# An antibody Fv against a Reinekea antitoxin domain

The target is an antitoxin Xre-like helix-turn-helix domain-containing protein from Reinekea.

Target sequence: MVPNGGSGTLQSPVHASAALRWFETMRDRQEWALSVDEQCELLGGIPRRTFQVWKKKALNREPVDLSRDVMERLSLLLGIYKAYQLVTPANRPELAGEWFQTPNDHALFQGQSVKTFLLSRGTMAALYAVRRYLDAARG

Starting Fv, numbered sequentially along each chain: VH: QVQLQESGPGLVAPSQSLSITCTVSGFSHTSRLINWVRQPPGKGLEWLGMINSSGITYYNSALKSRLSISKDNSKSQVFLKMNSLHTDDTARYYCARIETDYFQYWGQGTTVTVSS VL: DIVLTQSPASLSASVGETVTITCRASGNVFGFLAWYQQKQGKSPQLLVYYGSKLADGVPSRFSGSGSGTQYSLKINSLQPDDFGSYYCQHDFVLPTFGGGTKLEIK

Backbone model:
């Protein structure tokens, strides 16, 4: 089962493990440039030690059991990533990470980047708001 | 530095079982995330399955009823067993090791011919 | 299961030409896409990983691009040594290979 970024979607521990491997790639400066602490914040303020255990299991291709809240947050983050790929020109895929990280003039963000908006609020509602923003942008 | 070497039977009769050994050696000599891939003559690569450092296995869904992967960490060996062989199982069989999320290290492969 | 469709299945090109091989995934692979070169009788060799990163020792005339479900391998200034088969492969949940592209030098 592939994560679809929707609330209430049942996902397997094997798919959670794959999503965590993806999430590690969002530390790349050309992607989302996340620190480990920022990753923990996006997943609901989980302890750093717990997150590191999950990452180690994921790299070893072990299934990872996540709480419903963490799974939903991770699914929404995957959905945001997919949505950026859809709104980004096909010949300029590097812009997806750039747009996530740079100031955004849309009224929702009030001059913050999407990254800063998500980190400053830390809520599930903020993740859904960004998702709806991106869905509207692509039509 | 890291080396993988496959050792197999060469020729096997239909309906019998295939057993291949992958021996891992070199600077980083653990048998972590070892994958099996095969290639029939003149055809493409087909992933068969993997085994992680904890012994958890995953298999190609089309073949999983006939496959078994196991390992012996004390000998740095990984084993592939395939039951109920057909002539269509004739292929070169590779073991390969994932480094991060891609296949950095490949063995040279061993050819298995399934024929009466 | 995510299926990878490579195109073309085969192509012929002259030395010095630029060629592009494509790989389409039936679902998002989240950048977990690699390209391999396989010369006749040899094991596959990694060319590109994470969609666009060159493996150590790979000439810069090779480049990978794409995201989501659409990926390409481009070979500029084709050399005689580039003859062989090329495979894309994803590894988001479990590995799957594309069907391959056979590149023949005219």
């Amino acid at each position: 089962m592939v994560p679809n970024g929707g609330s209430g979607t049942l996902q397997s521990p094997v798919h959670a493990s794959a999503a965590l491997r993806w999430f590690e790639t969002m530390r790349d400066r050309q992607e989302w440039a996340l620190s480990v602490d920022e990753q923990c914040e996006l997943l609901g303020g989980i302890p750093r030690r717990t997150f590191q255990v999950w990452k180690k299991k994921a790299l070893n291709r072990e299934p990872v059991d996540l709480s419903r809240d963490v799974m939903e947050r991770l699914s929404l983050l995957l959905g945001i990533y997919k949505a950026y790929q859809l709104v980004t020109p096909a010949n300029r895929p590097e812009l997806a990470g750039e747009w996530f990280q740079t100031p955004n003039d849309h009224a929702l963000f009030q001059g913050q980047s999407v990254k800063t908006f998500l980190l400053s609020r830390g809520t599930m509602a903020a993740l859904y708001a960004v998702r709806r923003y991106l869905d509207a942008a692509r039509g | 530095q890291v080396q993988l070497q496959e050792s197999g039977p060469g020729l096997v009769a239909p309906s019998q079982s295939l057993s291949i050994t992958c021996t891992v050696s070199g600077f980083s000599h653990t048998s972590r995330l070892i994958n099996w891939v095969r290639q029939p003559p003149g055809k493409g690569l087909e992933w068969l399955g993997m085994i992680n450092s904890s012994g958890i296995t995953y298999y190609n869904s089309a073949l999983k009823s006939r496959l078994s992967i196991s390992k012996d960490n004390s000998k740095s060996q990984v084993f592939l067993k395939m039951n109920s062989l057909h002539t269509d199982d004739t292929a070169r069989y590779y073991c390969a090791r994932i480094e991060t999320d891609y296949f950095q290290y490949w063995g040279q492969g061993t050819t298995v011919t399934v024929s009466s | 299961d995510i299926v990878l469709t490579q195109s073309p299945a085969s192509l012929s090109a002259s030395v010095g030409e630029t060629v592009t091989i494509t790989c389409r995934a039936s679902g998002n692979v989240f950048g977990f896409l690699a390209w391999y070169q396989q010369k006749q009788g040899k094991s596959p060799q990694l060319l590109v990983y994470y969609g666009s990163k060159l493996a150590d020792g790979v000439p810069s005339r090779f480049s990978g691009s794409g995201s989501g479900t659409q990926y390409s391998l481009k070979i500029n200034s084709l050399q005689p040594d580039d003859f062989g088969s090329y495979y894309c492969q994803h590894d988001f949940v479990l590995p799957t290979f594309g069907g391959g592209t056979k590149l023949e030098i005219k």

Every structure and binding effect described here is a computed prediction, and nothing has been measured.

## CDR-L1 and the heavy-chain loops

Step 1 makes L:F32Y, and predicted binding drops sharply. (H: and L: mark the binder's heavy and light chains; unprefixed residues are the target's.) In the starting design, our baseline, this CDR-L1 phenylalanine lies against helical R21, W22 and T25. The variant cannot be placed reliably on the target, perhaps because the added hydroxyl finds no room or polar partner.

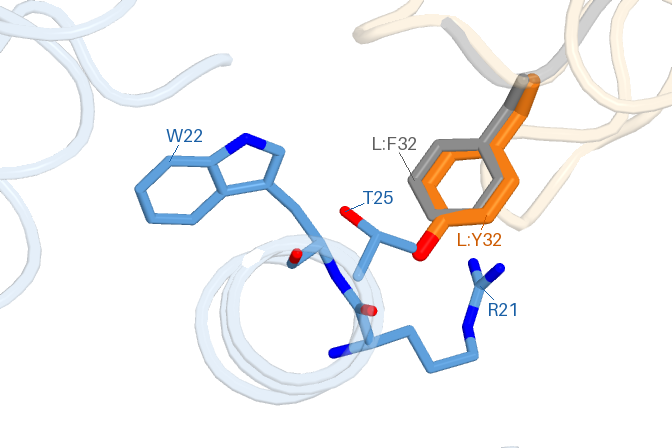
L:F32Y overlaid on the baseline pose near R21, W22 and T25, with the old side chain gray, the new one orange and target residues blue. Each close-up shows one of several predicted models, with close polar atoms joined by dashes; a bond that most other predictions lack is treated as absent in the text.

In step 2, H:I56Y/H:D101E is expected to leave binding about as it is. The CDR-H2 tyrosine extends isoleucine's packing from E62 to P63, and the CDR-H3 glutamate preserves aspartate's salt bridges to R21 and R61. Meanwhile, L:F32 and the L:D91 backbone lose touch with R21. The baseline stands.

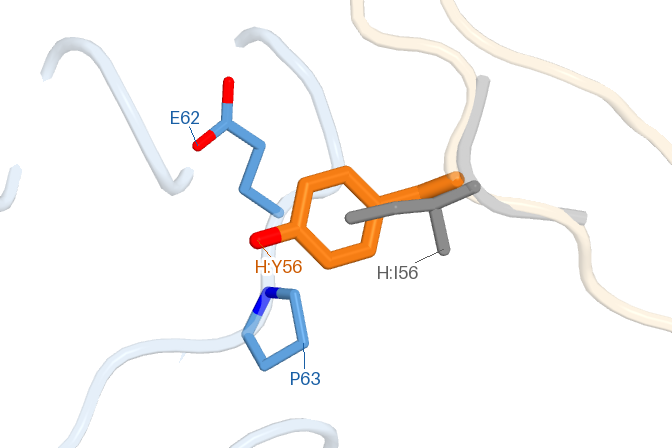
H:I56Y beside E62 and P63.

For L:N28F/L:F30L, step 3, the forecast is neutral. In CDR-L1, L:F28 stays against K82 and trades a hydrogen bond to Q85 for packing on L86. Leucine covers the same W22, L78, Y81 and K82 as L:F30, suggesting this patch needs no aromatic ring. Contacts elsewhere come and go, and neither substitution is kept.

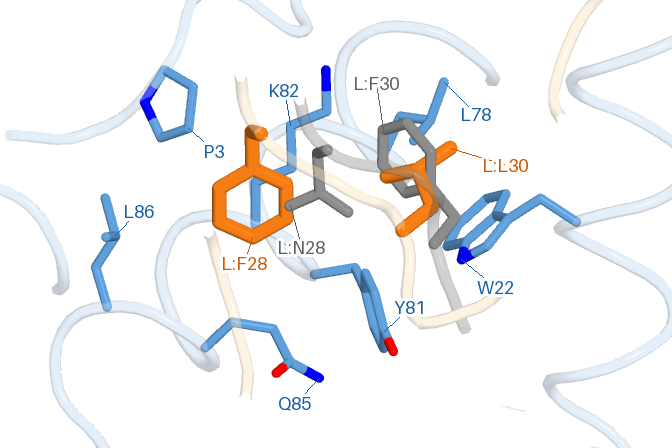
L:N28F/L:F30L among W22, L78, Y81, K82, Q85 and L86.

If H:D101W is introduced, as in step 4, modelled binding stays about the same. Tryptophan gives up the salt bridges to R21 and R61 and rests on T25, while the H:T100 backbone gains a hydrogen bond to R61. The acid appears dispensable, possibly because new contacts compensate. The baseline is unchanged.

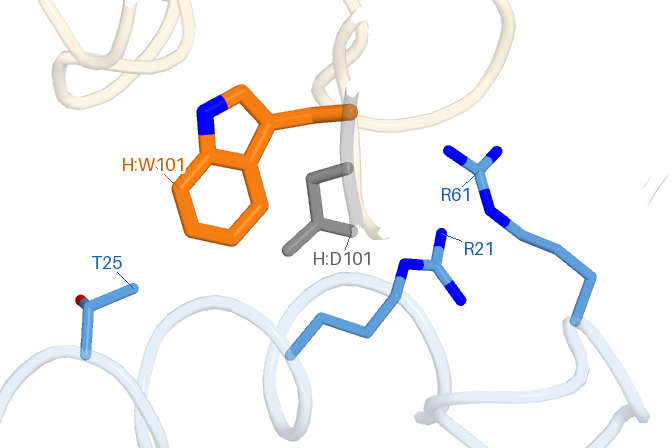
H:D101W with R21, T25 and R61.

## Around W22 and E62

With L:F32Y/L:F92I in step 5, predicted binding falls steeply. L:F92, in CDR-L3, had covered A18 and A19, but the variant has no dependable pose to inspect. Since L:F32Y alone does similar damage, we learn little about isoleucine, and the pair is dropped.

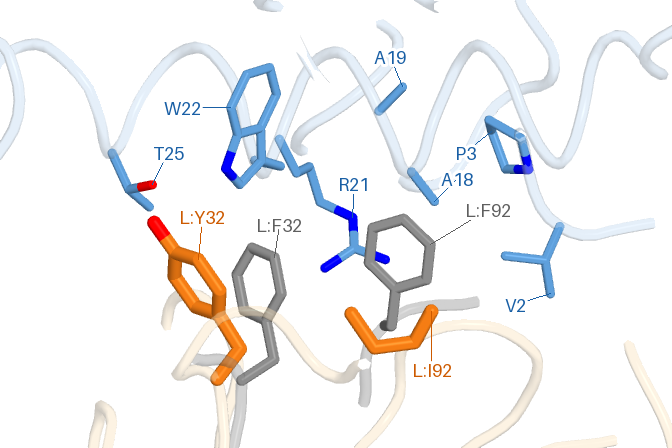
L:F32Y/L:F92I overlaid on the baseline pose near A18, A19, R21, W22 and T25.

Step 6, L:G31Y/L:F32Y, is expected to weaken binding greatly. L:G31 only grazed Y81, and again the placement is uncertain. A neighboring tyrosine does not rescue L:F32Y, and its own effect remains unknown. The baseline holds.

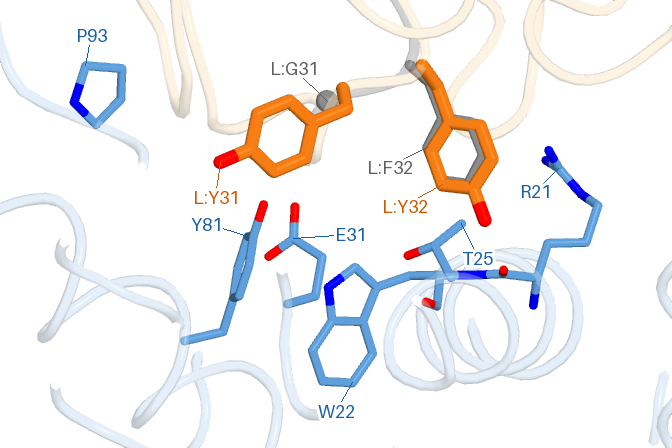
L:G31Y/L:F32Y overlaid on the baseline pose near R21, W22, T25 and Y81.

H:I56H, step 7, is computed to be strongly unfavorable and is discarded. Isoleucine packs against E62, whereas histidine contacts P63 instead. The tyrosine tolerated in step 2 reached P63 while retaining E62, so covering E62 may be what matters, although this small shift hardly explains so large a loss.

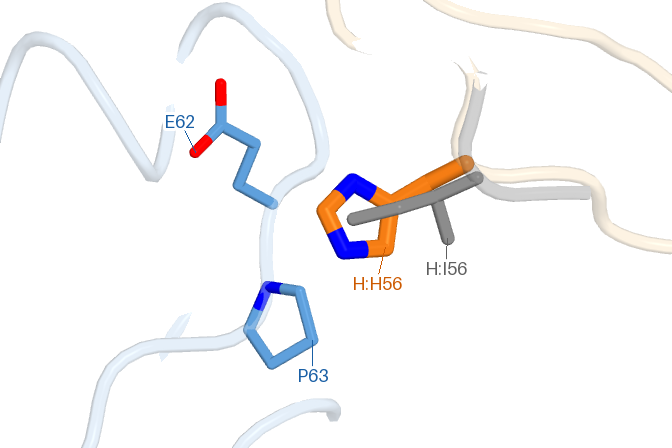
H:I56H beside E62 and P63.

## CDR-H3 and the light chain's helical contacts

If H:D101E/L:F30V is introduced, as in step 8, predicted binding improves, making this the new baseline. Glutamate pairs with R21 but no longer R61. Valine retains W22, Y81 and K82 while releasing L78. Hydrogen bonds from H:S54 to N60 and from the L:D91 backbone to R21 also disappear, so the contacts do not explain the gain. Neither substitution is tested alone, and neither can take the credit.

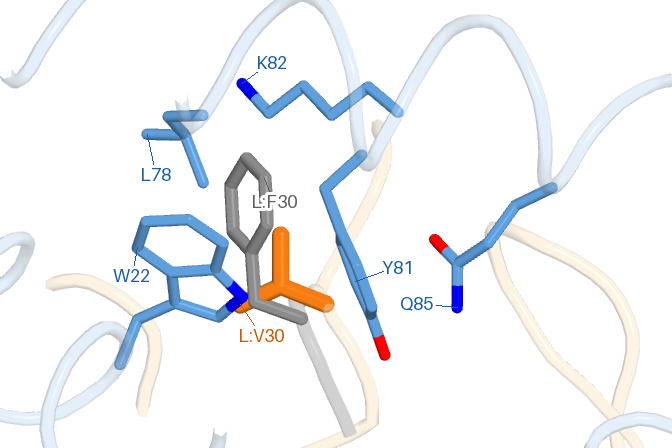
L:F30V with W22, L78, Y81 and K82.

Step 9 adds L:F92W, and modelled binding goes up. In this baseline the phenylalanine contacts just A18, while tryptophan spans A18, A19 and L78. Its larger ring plausibly buries more nonpolar surface, including the leucine that L:F30V released. Although H:Y58 loses its packing against V14, this variant becomes the baseline.

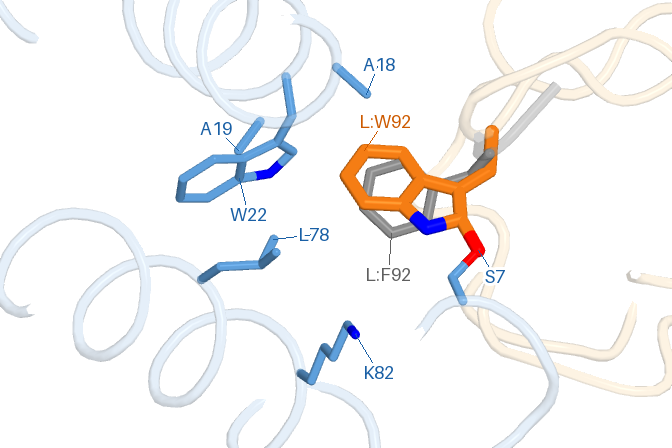
L:F92W with A18, A19 and L78.

## The N60–E62 loop and D28

In step 10, H:S54A/L:G27Q is expected to make little difference. Alanine removes a CDR-H2 hydrogen bond to E62 and only brushes N60 and E62. Neither glycine nor glutamine at L:27 engages the target consistently. The serine hydroxyl seems optional, and the baseline stays.

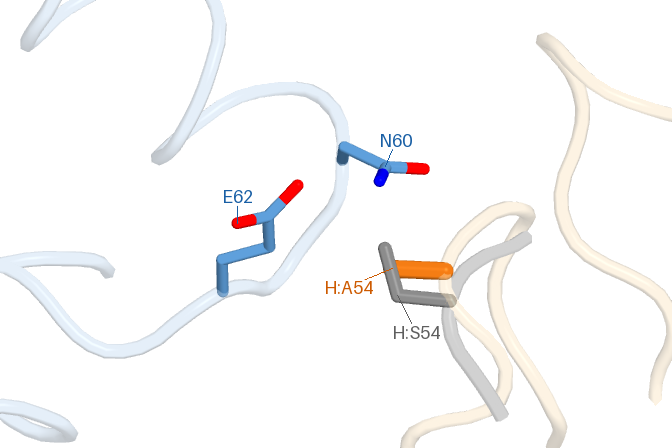
H:S54A near N60 and E62.

The prediction for step 11, H:S54T/H:Y58G, is strongly unfavorable. Threonine loses serine's hydrogen bond to E62, and glycine removes the CDR-H2 tyrosine's bond to the R61 backbone. L:D91 regains its backbone bond to R21. Because alanine was tolerated at H:54, the missing tyrosine is the likelier cause, though the pair cannot prove it. Neither is kept.

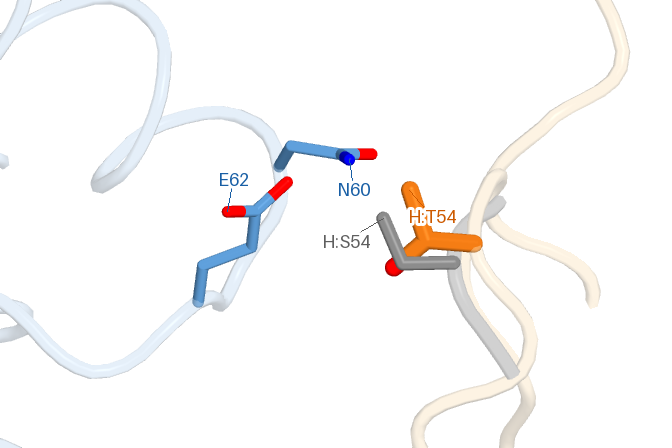
H:S54T near N60 and E62.

If H:I98V is introduced, in step 12, computed binding hardly moves. This CDR-H3 isoleucine only skims R61, and the shorter valine makes no lasting contact, so there is probably little to lose. Isoleucine stays.

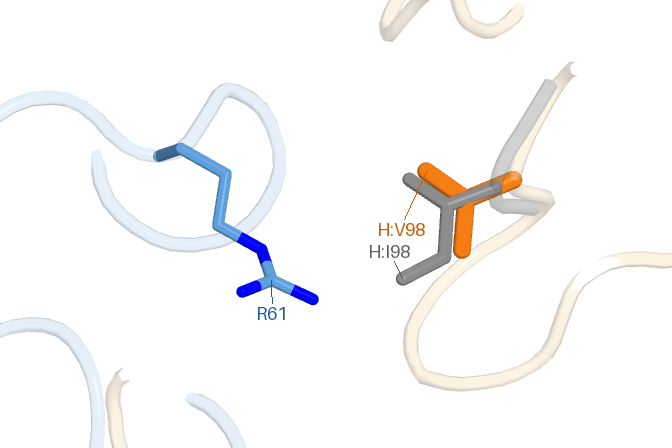
H:I98V near R61.

With L:K53N in step 13, predicted binding stays put. Asparagine gives up the CDR-L2 lysine's salt bridge to D28, in a target loop. Ion pairs exposed to water often contribute little, which may apply here. The baseline keeps lysine.

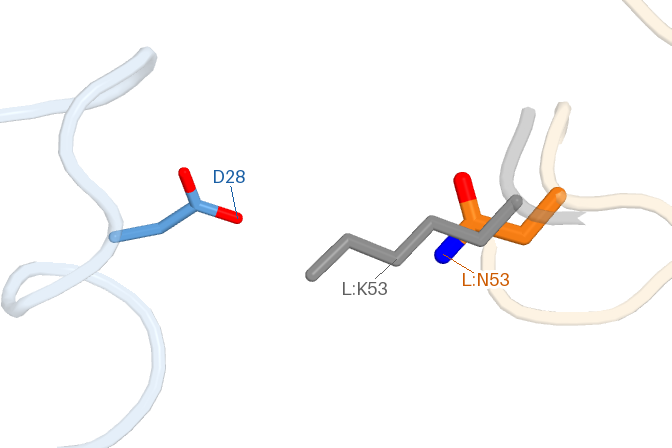
L:K53N near D28.

## CDR-H2 and the light-chain loops

Step 14, H:Y58L, is expected to weaken binding severely and is set aside. Leucine cannot donate tyrosine's hydrogen bond to the R61 backbone and scarcely reaches that residue. This single substitution shows that H:Y58 matters in the model, though its ring may contribute along with its hydroxyl.

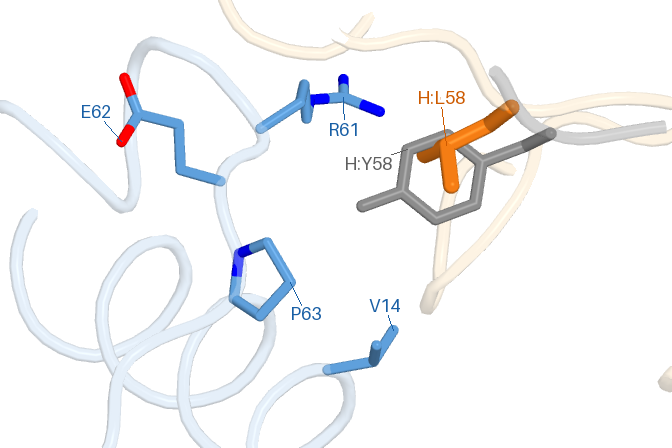
H:Y58L with V14, R61, E62 and P63.

H:S53F/L:F32M, step 15, is predicted to be unfavorable. Phenylalanine cannot make the CDR-H2 serine's hydrogen bond to N60, and methionine holds W22 but loses T25. H:S54 also lets go of E62, while L:V30 picks up L78. Either substitution could be responsible, and the baseline remains.

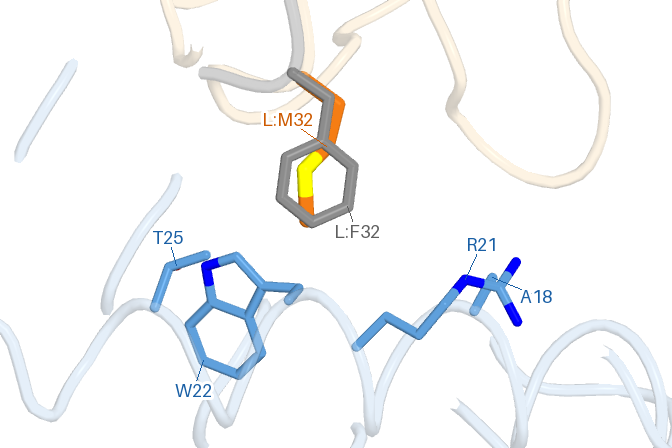
L:F32M with A18, R21, W22 and T25.

If H:S54E/H:T100D is introduced, as in step 16, modelled binding is roughly unchanged. Glutamate replaces a hydrogen bond to E62 with a nearby like charge, and CDR-H3 loses the H:T100 backbone bond to R61. H:Y58 regains V14. Both positions look forgiving, perhaps because water screens the charges, but the pair is not adopted.

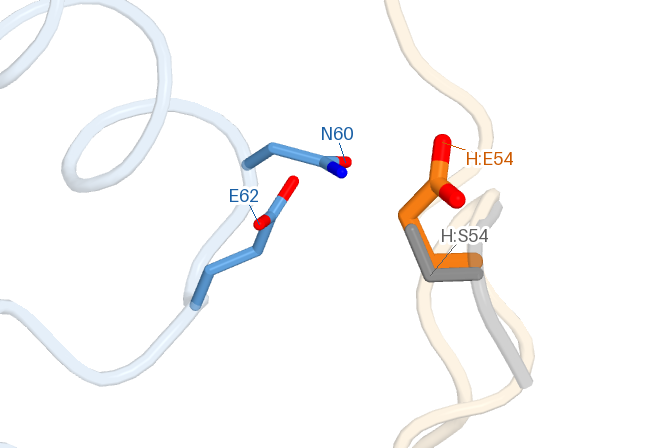
H:S54E near N60 and E62.

With H:Y58D/L:D91N in step 17, predicted binding goes down sharply. Aspartate at H:58 loses the bond to the R61 backbone. In CDR-L3, asparagine gives up the salt bridge to R61, and its backbone bonds to R21. H:E101 now pairs with R61 and L:W92 reaches W22, but H:T100 releases R61. Losing H:Y58 could account for the drop, leaving the value of the L:D91 charge unresolved. The baseline stands.

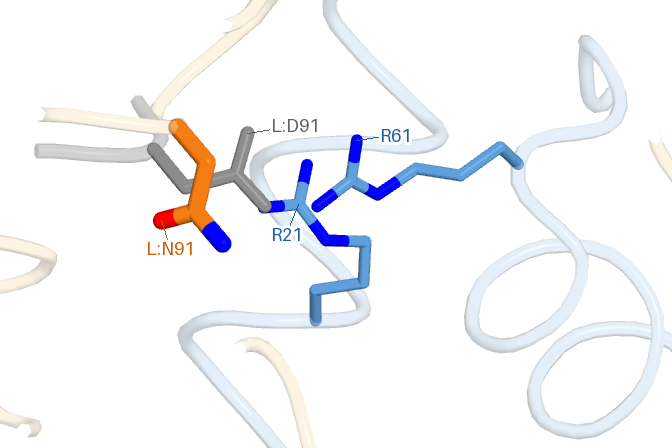
L:D91N with R21 and R61.

## What this target wants from a binder

The best design is the step 9 baseline, carrying H:D101E/L:F30V/L:F92W. It has a confidently modelled interface and is predicted to bind far better than the start.

Final sequence: VH: QVQLQESGPGLVAPSQSLSITCTVSGFSHTSRLINWVRQPPGKGLEWLGMINSSGITYYNSALKSRLSISKDNSKSQVFLKMNSLHTDDTARYYCARIETEYFQYWGQGTTVTVSS VL: DIVLTQSPASLSASVGETVTITCRASGNVVGFLAWYQQKQGKSPQLLVYYGSKLADGVPSRFSGSGSGTQYSLKINSLQPDDFGSYYCQHDWVLPTFGGGTKLEIK

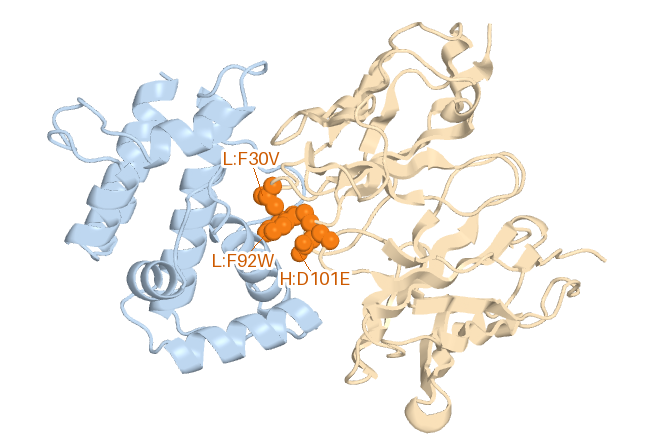
The final complex, with the target pale blue, the binder pale orange and side chains that differ from the start as orange spheres.

On the target's helices, the predictions favor nonpolar packing: tryptophan at L:92 over A18, A19 and L78, and phenylalanine at L:32 against W22 and T25. A smaller hydrophobic residue serves at L:30, where valine accompanies H:E101 and its salt bridge to R21.

On the N60–E62 loop, they favor tyrosine at H:58, bonding to the R61 backbone, and a side chain at H:56, such as isoleucine, that covers E62. H:L33, H:M50 and H:N52 also contact this loop but are untested. H:S53 and L:D91 are prudent to retain, although each is changed only in a pair.

The predictions argue against L:F32Y, H:I56H and replacing H:Y58. They leave more freedom at H:54, H:98, H:100 and L:53, and even the acid at H:101 is replaceable in the starting design.